# Fitting a helical minibinder to a VOC family protein

A phenylalanine on a β-strand of this target lies where a stretch of sheet meets a helix bearing methionines, forming a greasy patch rimmed by polar side chains and backbone groups. The target is a VOC family protein from an unclassified Nocardioides, and the binder is a 77-residue miniprotein. All structures and outcomes here are computed, with effects on binding predicted from modelled interfaces rather than measured.

Target sequence: MSMVADGPIIQIGCVVDDLDKAEQTYSASFGITRWSRFTGVAFAPERTTYRGAPADLEIDVSLGYSGTQQVELIQPVRGRSIYTEFLERSGPGVHHLAWAVDNMADALDRARATGLVVVQQGEMNGMEFAYLETPGMGTHFVELMRLSPQMREGFAAMQAAAAVPETLA

Starting binder: MDEIEEKALEMLEELADDEGIDAIKSLLSNSEDAQKFAKEFFEKINDDDDDDDNNLIILIMFIIYYLAYRILQERGQ

Predicted complex (target, then binder):
């Protein structure tokens, strides 16, 4: 039995109801001061499912780095999703931990073989993603991500830029 | 994709010549600048007004981050 994924955690994802406030909190006290914001991230029903049905949803996203650890902040904008479920159930907070995979179909086959349930999945922006419920592990999800080379290089550039002190520029 | 990357690099290098290296640094540190640049680039290569293209604009932003960082590295920044 192969692992579903076994590399490092590549992202800690949070769902928030006020993206500006969340960025400010991390910036003011916890050293994550460089945020890349992507507004109007759209998930088309042709390529996105939520709990087994086509989904049409939109989020705003900010990405920041604490050393090598990416922190993602998600504010839902439109449509029902595991993000809106989370806010309703728990309020803002840590929503998921993410792992990279080389092949999404193979990873999902392994996840299903062990009884894990895919609750949201899709593709966009040169990546594939899937969210798994984690029974018995509390309220968070596990995300699997397959990144295109362009997305991987973009993440690497954001990480490297975040390591440069702002006062030296 | 190679053609898009080549054209994006040309625009970034022209920006760096006209506005200096500070403009390139701004793209990496200010996502509003990066998004604006990506939208202007998209409009120059595509005359159609297409809502599906927002996802492509976001992909272009990742390409811009990569290329901007490469320009800074090549110029010893």

At the start, the binder made most of its contacts through helix 4. Its Ile58, Met61, Phe62 and Tyr65 gathered around that phenylalanine, the target's Phe38, while its Ser31, in helix 3, hydrogen-bonded to the backbone of the target's Arg37. Each design was built from, and compared with, the best one so far, called the working design. All changes were in the binder.

## 1. Tyr66 to Arg

Changing Tyr66 to Arg was predicted to be damaging. The tyrosine, in helix 4, had rested against the target's Glu153. An arginine might seem a natural partner for that acid, but the variant could not be placed reliably on the target, so there was no evidence of a salt bridge. Tyr66 stayed.

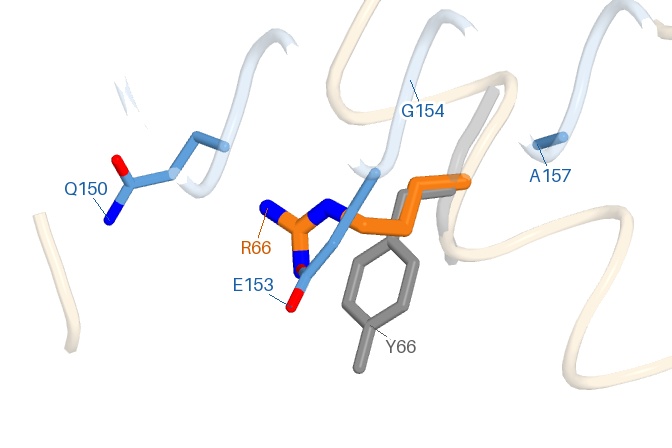
Tyr66 to Arg near the target's Gln150, Glu153, Gly154 and Ala157, with the old side chain gray, the new one orange and target residues blue. Only one of the repeated predictions is pictured each time, with dashes for its possible hydrogen bonds; the text follows the consensus of the predictions, so the two can differ.

## 2. Asn55 to Leu

With Asn55 changed to Leu, predicted affinity fell sharply. This helix 4 asparagine had hydrogen-bonded to the backbone of the target's Ala42 and leaned on its Met124. Leucine is similar in size but has no amide to make that bond, which may be why no convincing complex emerged. The change was dropped.

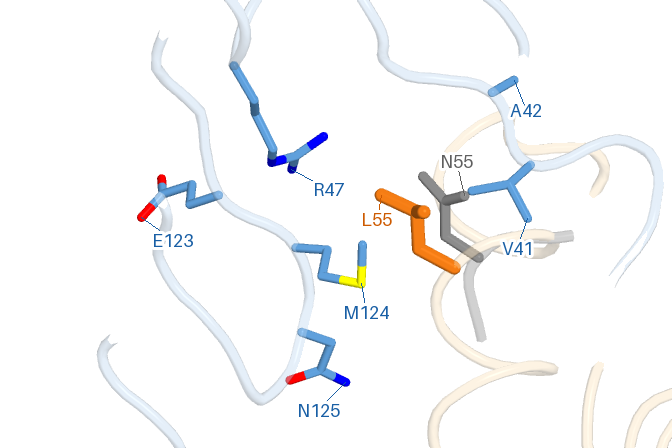
Asn55 to Leu, with the target's Val41, Ala42, Met124 and Asn125 among the residues drawn.

## 3. Leu59 to Phe, Phe62 to Met and Tyr66 to Gly

This design combined Leu59 to Phe, Phe62 to Met and Tyr66 to Gly, all in helix 4, and was expected to be a much stronger binder. Leu59 had reached only the target's Asn125. The larger ring also covered Gly126, Gln150 and Met151, spanning a target loop and the neighbouring helix. Met62 kept the old phenylalanine's partners, the target's Phe38, Met151, Gly154, Phe155 and Met158, with a more flexible side chain. Gly66 only grazed the target helix around Gly154.

The binder's Ile58 lost contact with the target's Val41, and its Tyr65 lost a hydrogen bond to the target's Ser36. The broader packing at position 59 plausibly outweighed this, though the design did not separate the changes. All three entered the working design.

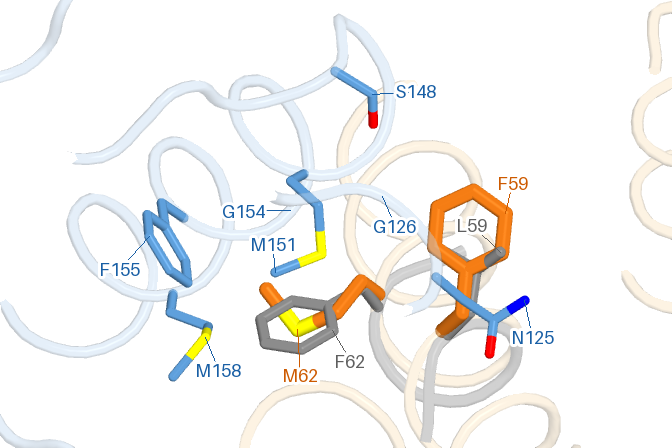
Phe62 to Met and Leu59 to Phe among target residues including Asn125, Gly126, Met151, Phe155 and Met158.

## 4. Ser29 to Leu

Ser29 to Leu, in helix 2, was predicted to be tolerated, with no clear gain. The serine had only brushed the target's Arg34, whereas leucine lay against Arg34, Ala161 and Val164. This extra packing at the rim apparently added little, and the serine was kept.

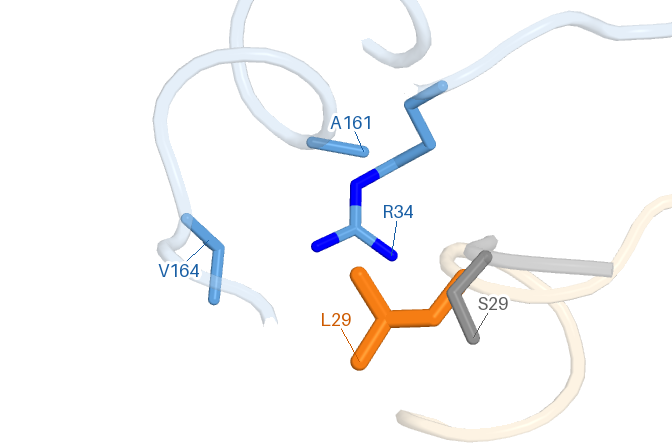
Ser29 to Leu beside the target's Arg34, Ala161 and Val164.

## 5. Met62 to Phe, Gly66 to Tyr and Tyr69 to Gly

The modelled interaction got weaker when Met62 to Phe and Gly66 to Tyr were combined with Tyr69 to Gly. The restored Phe62 met the same partners as methionine plus the target's Leu63, and Tyr66 returned to the target's Glu153. Gly69, however, gave up the tyrosine's packing on the target's Ala157 and Ala160.

Alanines leave a shallow surface that a flat ring can cover, so that loss is a plausible cause, but the two reversions could also have contributed. None of the changes was kept.

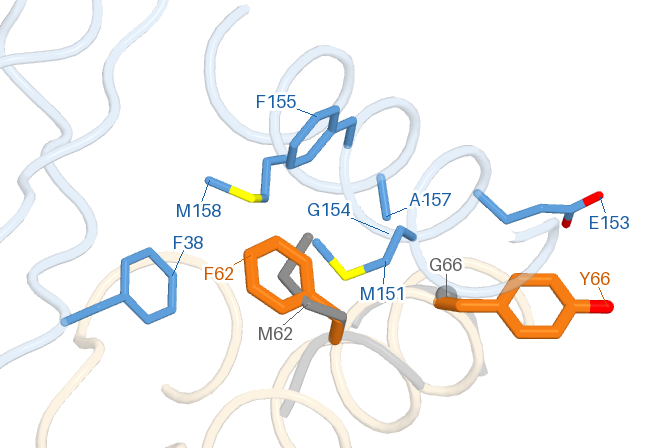
Met62 to Phe and Gly66 to Tyr, with target residues including Phe38, Met151, Glu153 and Met158.

## 6. Glu5 to Asp, Leu56 to Ser and Phe59 to Met

Together, Glu5 to Asp, Leu56 to Ser and Phe59 to Met were predicted to be very harmful. Position 5, in helix 1, just skimmed the target's Gln150 before and after, as position 56 did its Asn125. The visible difference was at 59, where methionine held Asn125 but lost the target's Gly126, Gln150 and Met151. That made the missing ring the leading suspect, although Ser56 might also have destabilized helix 4. The working design stood.

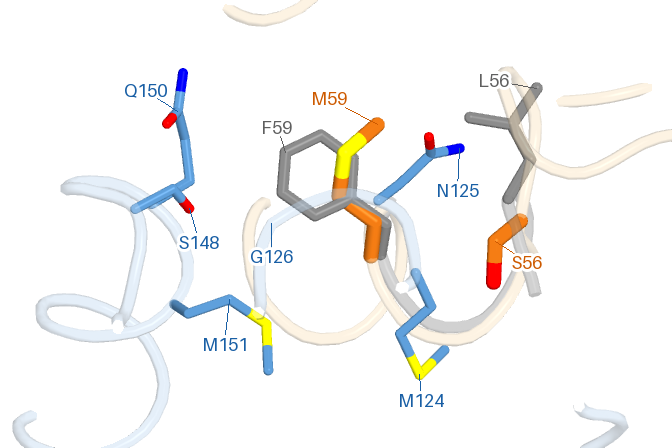
Phe59 to Met and Leu56 to Ser near target residues including Asn125, Gly126, Gln150 and Met151.

## 7. Glu40 to Lys, Met61 to Gln and Leu72 to Val

Predicted affinity hardly moved with Glu40 to Lys, Met61 to Gln and Leu72 to Val. Neither position 40, in helix 3, nor position 72, in helix 4, had a lasting contact with the target. Gln61 lay against the target's Phe38 as methionine had, though the binder's Tyr65 lost touch with that ring. Position 61 thus seemed able to take a polar tip on a long side chain. The changes were not adopted.

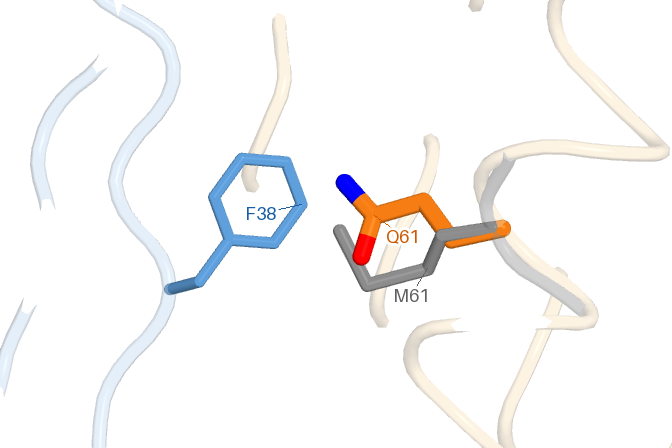
Met61 to Gln next to the target's Phe38.

## 8. Glu6 to Lys

Glu6 to Lys was predicted to be harmless, but no help. Neither side chain at this helix 1 position engaged the target consistently, which probably explains why reversing the charge mattered so little. The binder's adjacent Glu5 settled against the target's Gln150 without evident benefit, and Glu6 remained.

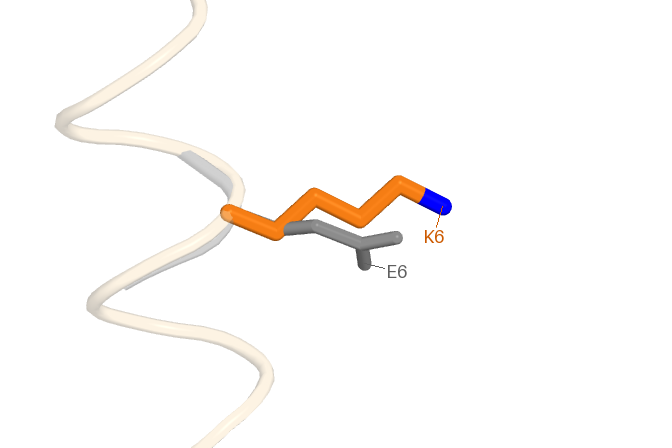
Glu6 to Lys, with no target residue close enough to be drawn.

## 9. Met61 to Lys

Met61 to Lys was predicted to be advantageous. Like methionine, lysine laid its hydrocarbon stem on the target's Phe38, but its amino group added a hydrogen bond to the backbone of the target's Arg37. The binder's Ser31 and Tyr65 both gained hydrogen bonds to the target's Ser36, with Tyr65 now packing there instead of on Phe38.

Methionine, glutamine and lysine could all cover the ring, but only lysine also bonded to the strand, which likely accounts for the gain. Lys61 joined the working design.

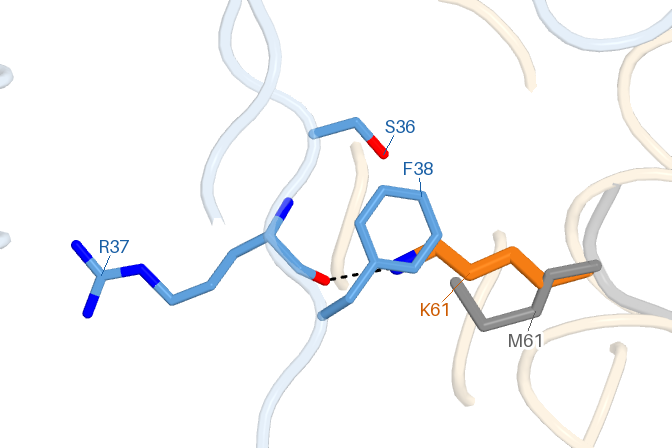
Met61 to Lys alongside the target's Ser36, Arg37 and Phe38.

## 10. Asp2 to Thr, Ser29 to Leu and Ile58 to Thr

A design carrying Asp2 to Thr, Ser29 to Leu and Ile58 to Thr was expected to be a far weaker binder. It had no dependable docked arrangement from which to read contacts. Beforehand, Asp2, in the N-terminal loop, had made no persistent target contact, Ser29 had been marginal, and Ile58 had sat on the target's Phe38 and Val41. A smaller, more polar threonine should suit that greasy spot poorly, but the blame could not be assigned. All three were discarded.

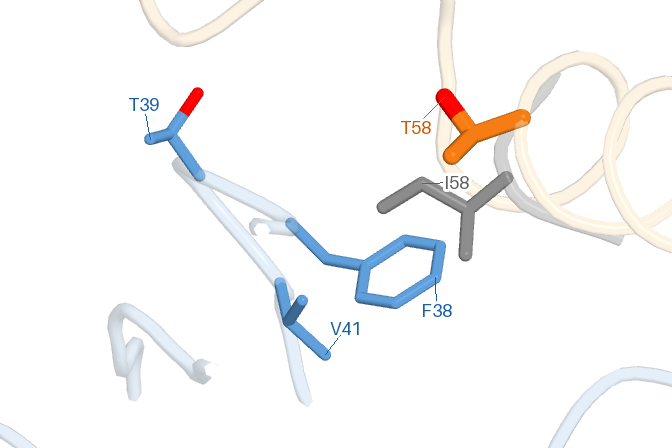
Ile58 to Thr by the target's Phe38, Thr39 and Val41.

## 11. Leu67 to Glu

On changing Leu67 to Glu, predicted affinity dropped steeply. This helix 4 leucine had no stable contact with the target, and the variant gave no trustworthy pose, so contacts do not explain the result. The acid may have upset the binder's own packing or been repelled by the target's nearby Glu153. Leu67 was retained.

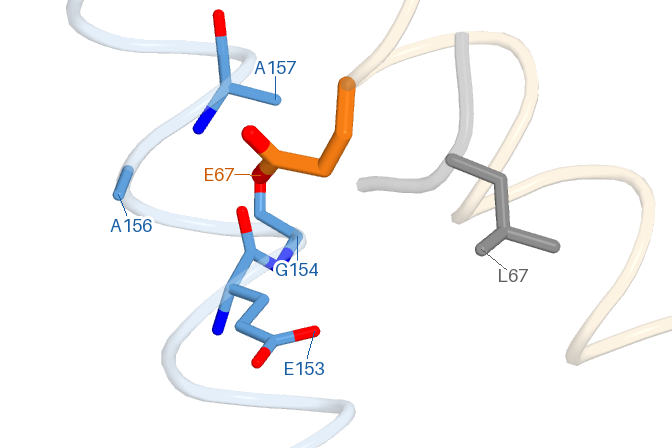
Leu67 to Glu, with the variant laid onto the earlier design's pose near the target's Glu153, Gly154, Ala156 and Ala157.

## 12. Ile63 to Val

Ile63 to Val was predicted to be severely damaging. Valine, only a carbon smaller, still met the target's Gln150, but the binder shifted on the target. Its Ser31 lost the hydrogen bond to the target's Ser36, and its Tyr65 no longer packed there. The full bulk of isoleucine may help seat helix 4 so that these more distant contacts can form. Ile63 stayed.

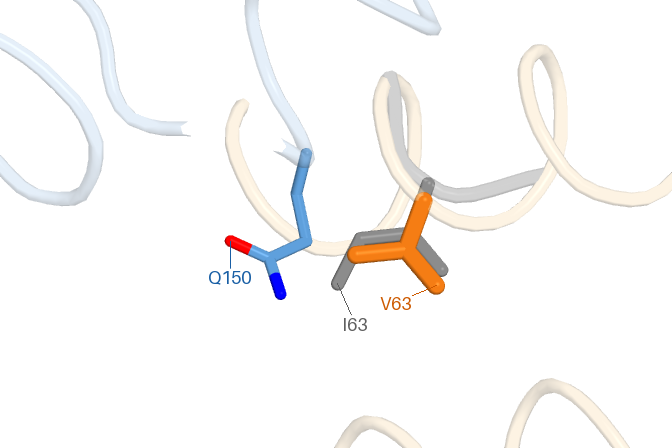
Ile63 to Val against the target's Gln150.

## 13. Phe59 to Leu

Returning Phe59 to Leu made the modelled interaction much weaker. Leucine again reached the target's Asn125 but not Gly126, Gln150 or Met151. The binder's Ser31 also lost its bond to the target's Ser36, and renewed packing of the binder's Asn55 on the target's Met124 did not compensate.

This change isolated position 59. Leucine showed the same limited reach as methionine in design 6, suggesting that the ring is what bridges loop and helix. Phe59 was kept.

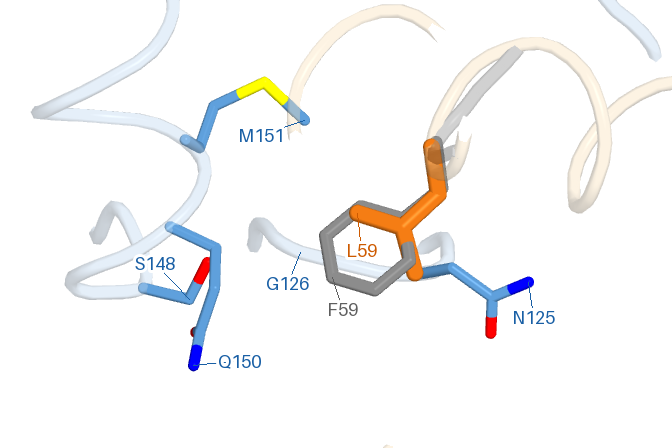
Phe59 to Leu amid the target's Asn125, Gly126, Ser148, Gln150 and Met151.

## 14. Ser29 to Leu, Leu67 to Glu and Tyr69 to Leu

The combination of Ser29 to Leu, Leu67 to Glu and Tyr69 to Leu was predicted to be highly harmful. No credible complex was obtained. The design removed the ring that had covered the target's Ala157 and Ala160, but Glu67 alone had already produced a similar outcome, so little could be learned about Leu69. Nothing was carried forward.

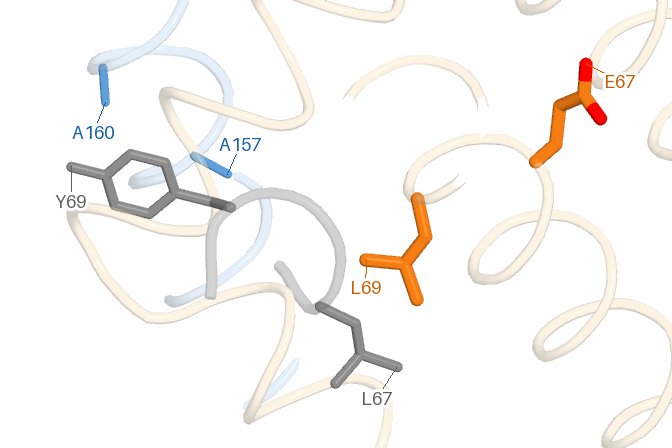
Tyr69 to Leu and Leu67 to Glu, with the variant laid onto the earlier design's pose by the target's Ala157 and Ala160.

## 15. Ser29 to Leu

With Ser29 to Leu made alone in the working design, predicted affinity fell a long way. Where serine had brushed the target's Arg34, leucine now merely grazed Trp35, without the packing seen in design 4. The binder's Ser31 lost its hydrogen bond to the target's Ser36.

The same change had been tolerated before Lys61 arrived and that bond formed, so leucine may disturb an arrangement the earlier binder lacked. It could also have contributed in designs 10 and 14. Ser29 remained.

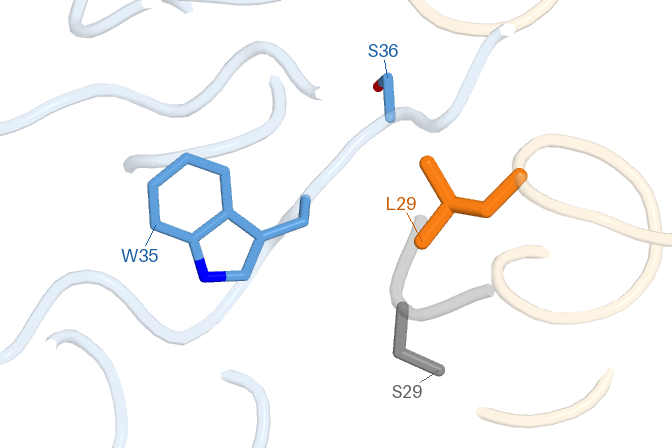
Ser29 to Leu, with the old binder laid onto the new pose beside the target's Trp35 and Ser36.

## The overall best design

Design 9 was the best, carrying Leu59 to Phe, Met61 to Lys, Phe62 to Met and Tyr66 to Gly. It was expected to be a much stronger binder than the starting design, and its interface was modelled with confidence.

Final binder: MDEIEEKALEMLEELADDEGIDAIKSLLSNSEDAQKFAKEFFEKINDDDDDDDNNLIIFIKMIIYGLAYRILQERGQ

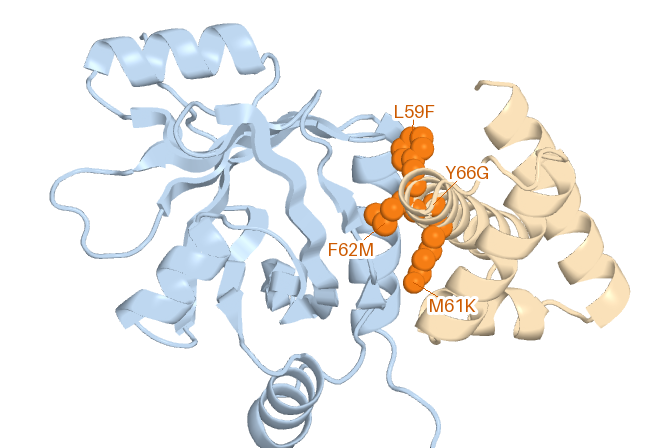
The whole final complex, with the target pale blue, the binder pale orange and the side chains that differ from the start as orange spheres.

## What this target wants from a binder

The predictions favor a helix with a hydrophobic face anchored by hydrogen bonds along the target's strand. Best supported are the binder's Phe59, bridging the target's Asn125 loop and Met151, and its Ile63, against the target's Gln150. In the final model, the binder's Ile58 covered the target's Phe38 and Val41, Met62 filled the patch between Phe38 and Met158, and Tyr69 lay over Ala157 and Ala160. Those three, like Gly66, were changed only in combinations, so their individual worth is less certain.

At the edge, the predictions favor a long hydrogen-bond donor at binder position 61, where lysine crossed the target's Phe38 to the Arg37 backbone, and an amide at 55 for the target's Ala42 backbone. The binder's Ser31 and Tyr65 bonded to the target's Ser36, and its Arg70 formed a salt bridge with the target's Glu153, though none was changed directly.

The predictions argue against smaller side chains at binder positions 59 and 63, leucine at 55, arginine in place of Tyr66, glutamate at 67, and leucine at 29 once Lys61 is present.